A nanobody against a Pseudomonas HEAT repeat-containing protein

We start with a nanobody of 120 residues, lying across several helices and an N-terminal loop of its target, a HEAT repeat-containing protein from Pseudomonas. Every structure and binding effect I describe is predicted, not measured.

Here is the target: MMNYQAPQPYNKRALEKAFASRDVKSICEALVSVALNDPDWRWAQSKCLEFLRNESPDVRGLAATCLGHIARIHRQLDKEKVLIALREHLDDNIISGQIADALDDIDMFLR

And here is the starting binder: QLQLVESGGGLVQAGGSLRLSCTASGRALSMGWFRQGPGKEREFVARIDEEFGGTYYADSVKGRFTISRDNAKNTLYLQMNSLKSEDTAVYYCAAVSFSSSGPSELYYSWGKGTRVTVSS

I number each chain sequentially, without an antibody scheme. The binder's Phe52 sits between target helices, its Arg47 and Asp49 hydrogen bond to target Asn37, and its stretch from Phe98 to Tyr108 reaches target Cys28, Asp58 and His69. Each mutant is made from, and compared with, the best design so far, which I call the template.

P103R replaces a binder proline resting against target Cys28 and Asp58. This variant is a drop, predicted to bind far worse. No reliable pose emerges, perhaps because this template depends on the proline's packing.

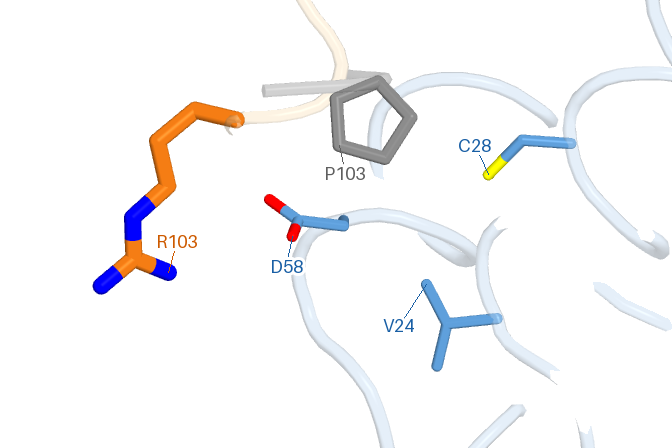
P103R laid onto the earlier pose, with the old side chain gray, the new one orange, and target Val24, Cys28 and Asp58 blue. Throughout, dashed lines are the polar contacts of just the one model drawn; the text follows the consensus of the predictions, so the two can differ.

F52I changes the ring nestled among target Ala14, Leu15, Ala18, Glu29, Ala30 and Ser33. If I had to sum up the prediction, it'd be much worse. The binder has no dependable placement, and I suspect a branched side chain cannot fill the ring's space.

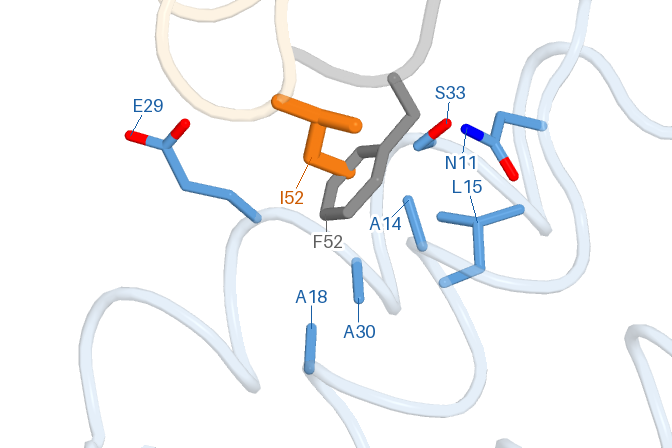
F52I among target Ala14, Leu15, Ala18 and Ala30.

Y56F removes the hydroxyl from a binder tyrosine lying against target Asn37. Given this mutation, we would expect improved binding, and it enters the template. Phe56 keeps that contact and adds target Tyr10, which probably suits the less polar ring.

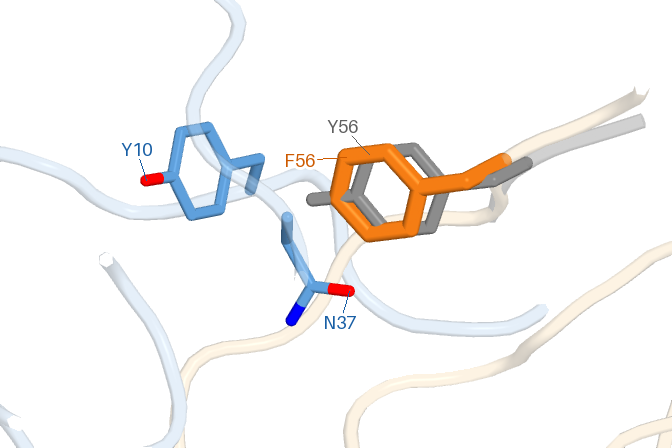
Y56F beside target Tyr10 and Asn37.

G53W puts tryptophan where a glycine just grazes target Gln8, Pro9 and Tyr10. We drop this variant, as its modelled binding is far worse. No convincing complex forms, so there may be no room beside that loop, or the binder's turn may need glycine's flexibility.

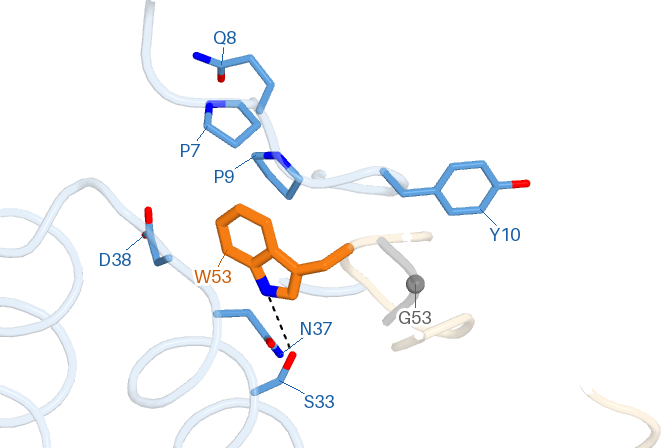
G53W near target Gln8, Pro9 and Tyr10.

S104Q changes a serine that hydrogen bonds to target Asp58 and, through its backbone, to target Gln98. In a word, the prediction is worse. Glutamine still touches Asp58, but those bonds go, and binder Ser68 leaves target Tyr4. It seems to give up bonds without gaining packing in return.

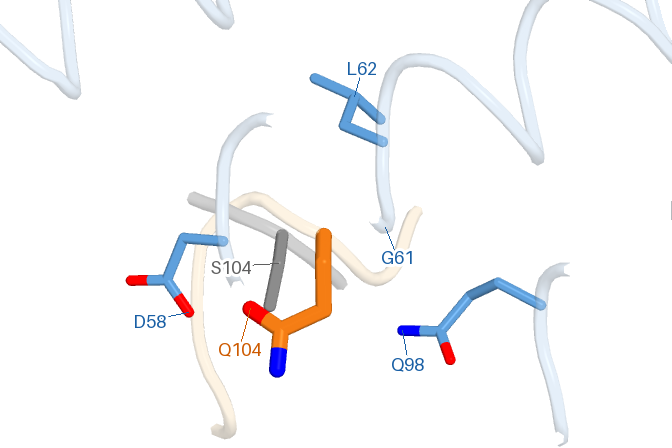
S104Q with target Asp58, Leu62 and Gln98.

F98Q swaps a binder ring lying on target Cys28 and Glu29 for an amide. Here we would expect diminished binding. Glutamine only brushes target Lys25 and Glu29, and while binder Pro103 picks up Lys25, binder Ser104 loses its bond to target Gln98. The patch probably prefers a broad, nonpolar partner.

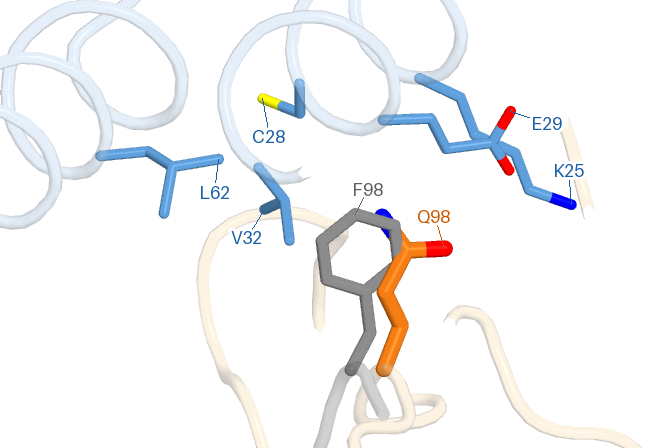
F98Q near target Lys25, Cys28 and Glu29.

F56L puts leucine in place of the ring touching target Tyr10 and Asn37. This variant goes, with far weaker predicted binding. Its placement is uncertain, which suggests that this position needs a ring's size and flatness as well as hydrophobicity.

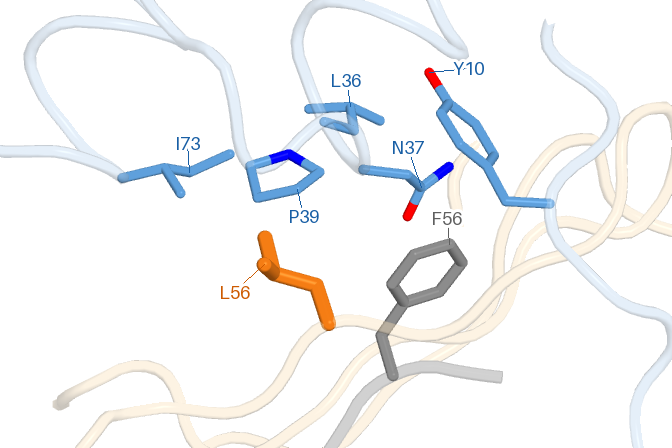
F56L with target Tyr10, Leu36 and Asn37.

S30E and S104Y come together. Binder Ser30 skims target Leu36, while Ser104 bonds to target Asp58 and Gln98. My word for this prediction is better, and both join the template. Glu30 leans on target Leu36 and hydrogen bonds to Asn37. Tyr104 trades the serine's bonds for packing across target Val24, Lys25, Cys28 and Asp58, as binder Pro103 loses its hold on the latter two. Either mutation could explain the gain, so neither gets sole credit.

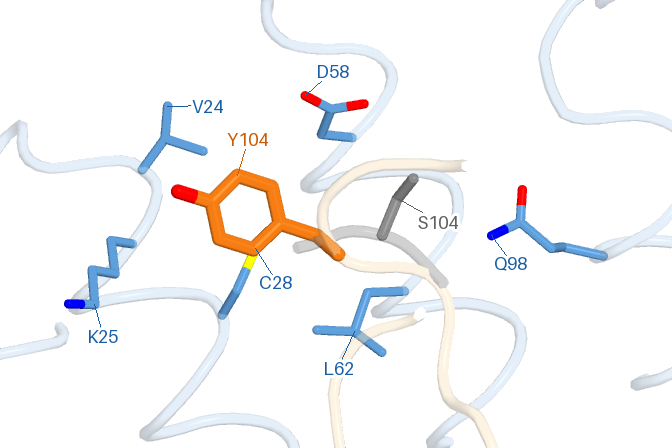
S104Y with target Val24, Lys25, Cys28 and Asp58.

L29Y enlarges a binder leucine that rests on target Glu29 and Val32. Given that change, we would expect sharply diminished binding. Yet tyrosine keeps those contacts and adds a hydrogen bond to the Glu29 backbone, so the contacts don't explain the loss.

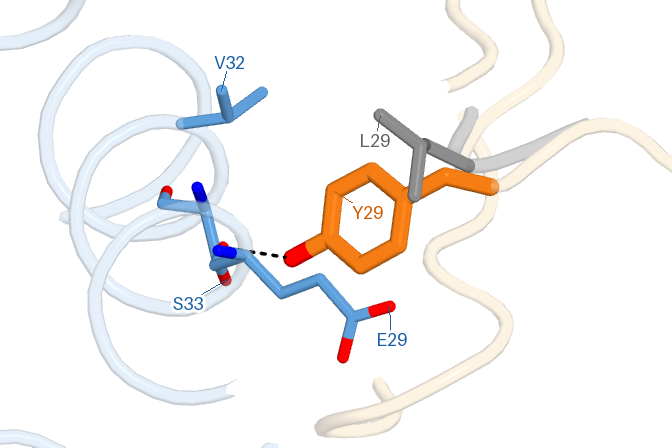
L29Y beside target Glu29, Val32 and Ser33.

R47L removes an arginine that lies against target Leu36 and hydrogen bonds to its backbone and to Asn37. The variant is a drop, computed to bind far worse. It finds no trustworthy pose, plausibly because leucine's side chain cannot donate those bonds.

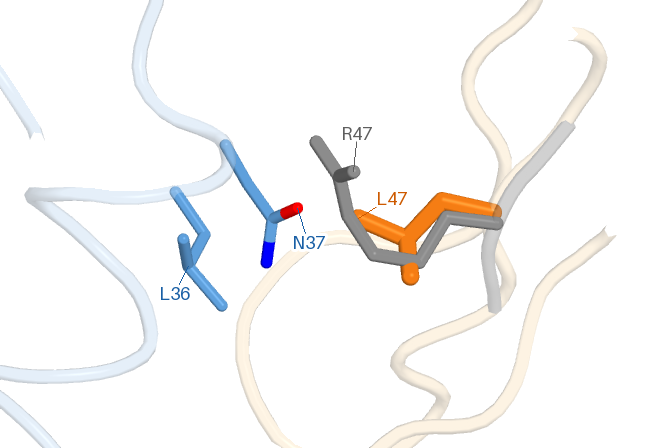
R47L laid onto the earlier pose, by target Leu36 and Asn37.

L29T shortens the leucine touching target Glu29 and Val32. Summed up, the prediction is worse. Threonine hardly reaches Glu29 and loses Val32, and binder Tyr104 slips off target Val24. It is probably too small to cover this surface.

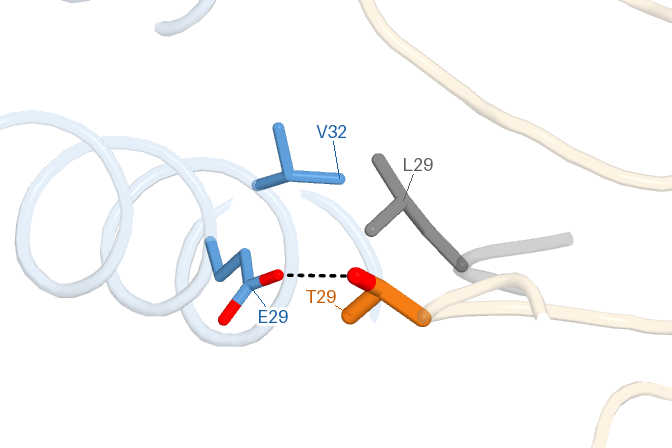
L29T beside target Glu29 and Val32.

Y104R replaces the ring spanning target Val24, Lys25, Cys28 and Asp58. With this mutation, expected binding falls steeply, and no clear pose remains. Arginine could in principle pair with Asp58, but lost ring packing and the positive Lys25 nearby may outweigh that.

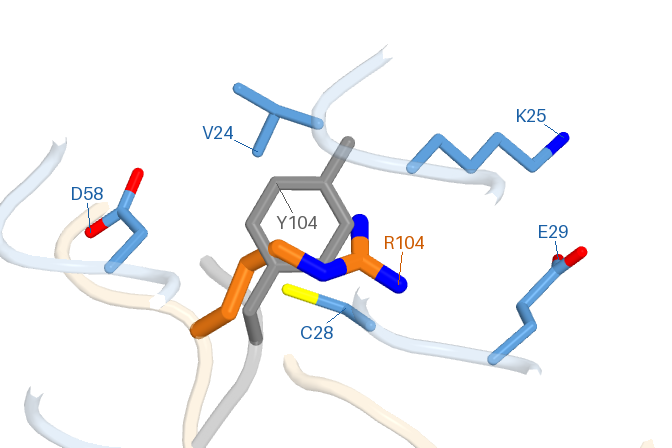
Y104R laid onto the earlier pose, by target Val24, Lys25, Cys28 and Asp58.

R47Y and E51D together change the arginine bonded to target Leu36 and Asn37 and the glutamate against target Glu29. We drop the pair, since predicted binding is far worse. The binder cannot be placed reliably. Losing the arginine would fit what we saw with R47L, but I can't separate these mutations.

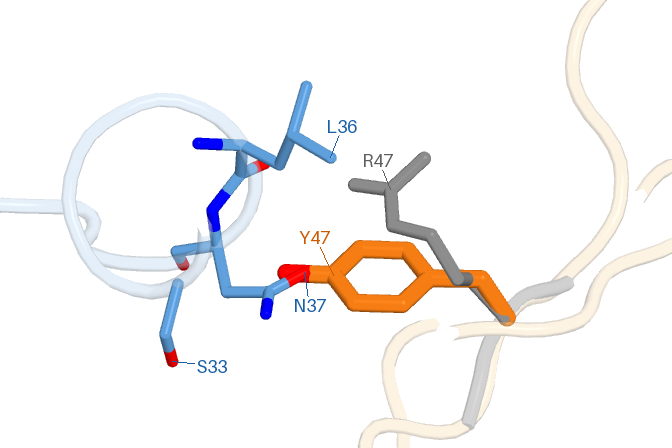
R47Y laid onto the earlier pose, by target Ser33, Leu36 and Asn37.

E51V changes only that binder glutamate, whose negative charge sits close to target Glu29. In a word, the prediction is better, and we carry it forward. Valine still touches Glu29, so the likely benefit is relief from repulsion between like charges.

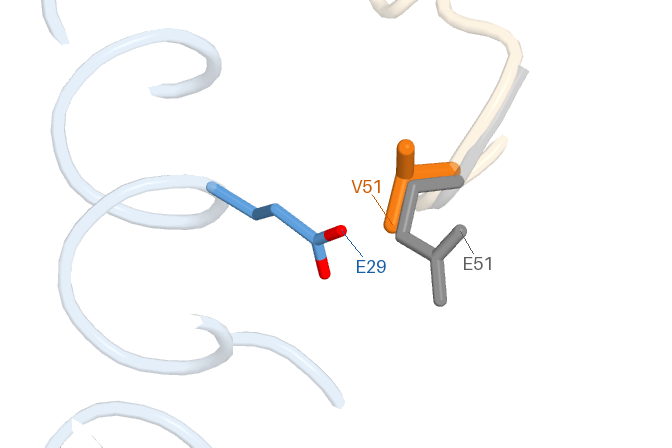
E51V next to target Glu29.

F52H puts histidine in place of the phenylalanine among target Leu15 and the neighboring alanines. Given this, we would expect greatly diminished binding. No credible pose appears. Taken with F52I, it suggests the pocket needs a ring that is both large and nonpolar.

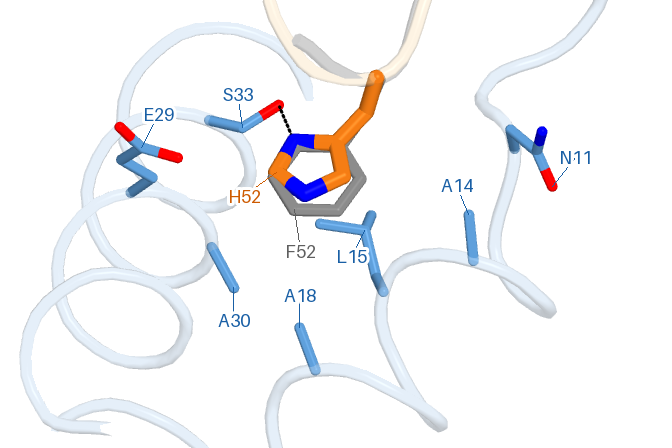
F52H among target Ala14, Leu15, Ala18 and Ala30.

P103R, on the present template, replaces a proline that only grazes target Asp58. This variant is a keeper, predicted to bind better, and becomes the template. Arginine merely brushes target Asp58 and Ile94, so contacts say little, though attraction to the aspartate may help. Why the reversal? Probably because binder Tyr104 now does the packing that the proline once did.

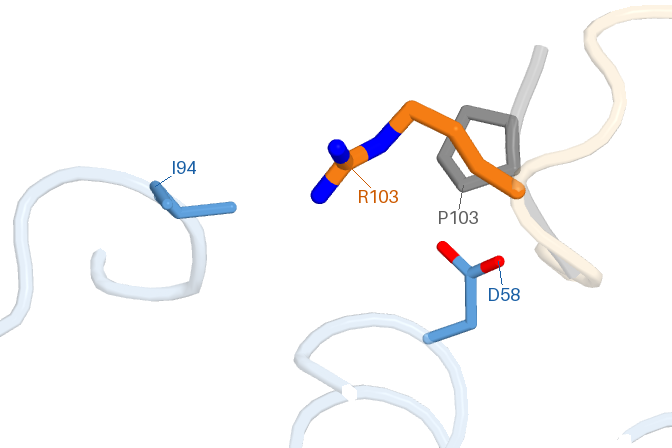
P103R near target Asp58 and Ile94.

F56Y adds a hydroxyl to the ring against target Tyr10 and Asn37. My word for this prediction is worse. The Tyr10 contact disappears, although binder Asn71 gains one with target Gln5. This mirrors Y56F, and again suggests that the plain ring fits better.

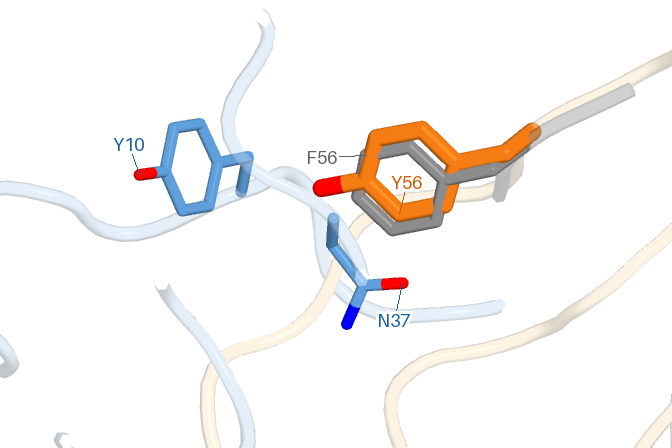
F56Y beside target Tyr10 and Asn37.

E30Y replaces the glutamate that touches target Leu36 and bonds to Asn37. Here we would expect much weaker binding. Tyrosine bonds to the target backbone at Glu29 and Ser33 and lies against Val32, Ser33 and Leu36. But the Asn37 bond goes and binder Leu29 loses Val32, so the ring may be crowding out its neighbor.

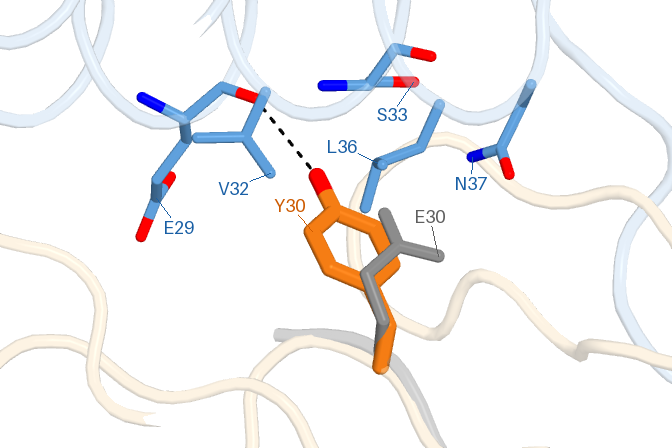
E30Y with target Glu29, Val32, Ser33, Leu36 and Asn37.

The best design of the series carries S30E, E51V, Y56F, P103R and S104Y. It is predicted to bind far better than the start, with a confidently modelled interface.

Its sequence is: QLQLVESGGGLVQAGGSLRLSCTASGRALEMGWFRQGPGKEREFVARIDEVFGGTFYADSVKGRFTISRDNAKNTLYLQMNSLKSEDTAVYYCAAVSFSSSGRYELYYSWGKGTRVTVSS

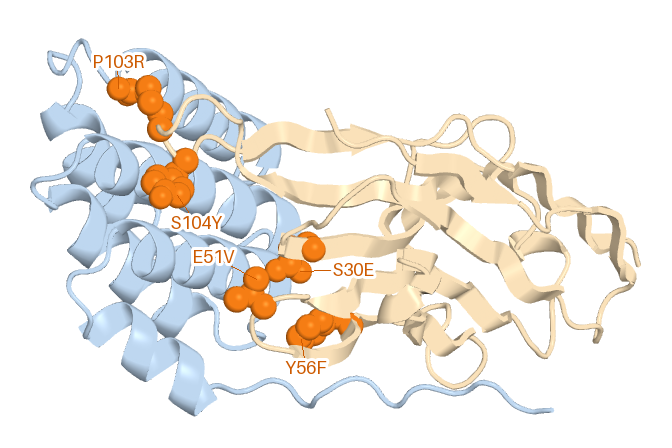
The final complex, with the target pale blue, the binder pale orange, and side chains that differ from the start as orange spheres.

So what does this target want? The predictions favor aromatic rings on the binder: Phe52 in the alanine-rich pocket, Phe56 against target Tyr10, and Phe98 and Tyr104 around target Cys28. Around target Asn37 they favor hydrogen bonding, supplied by binder Arg47 and Glu30, along with Asp49, which was never varied. They prefer a medium, nonpolar side chain at binder position 29, an uncharged one at 51, and arginine at 103 in a design where Tyr104 covers the neighboring surface.

They argue against a negative charge at binder position 51, facing target Glu29, against bulky rings at binder positions 29, 30 and 53, and against trading the favored rings for smaller or more polar side chains. Extra contacts alone are no guarantee, and what suits a position can depend on its neighbors.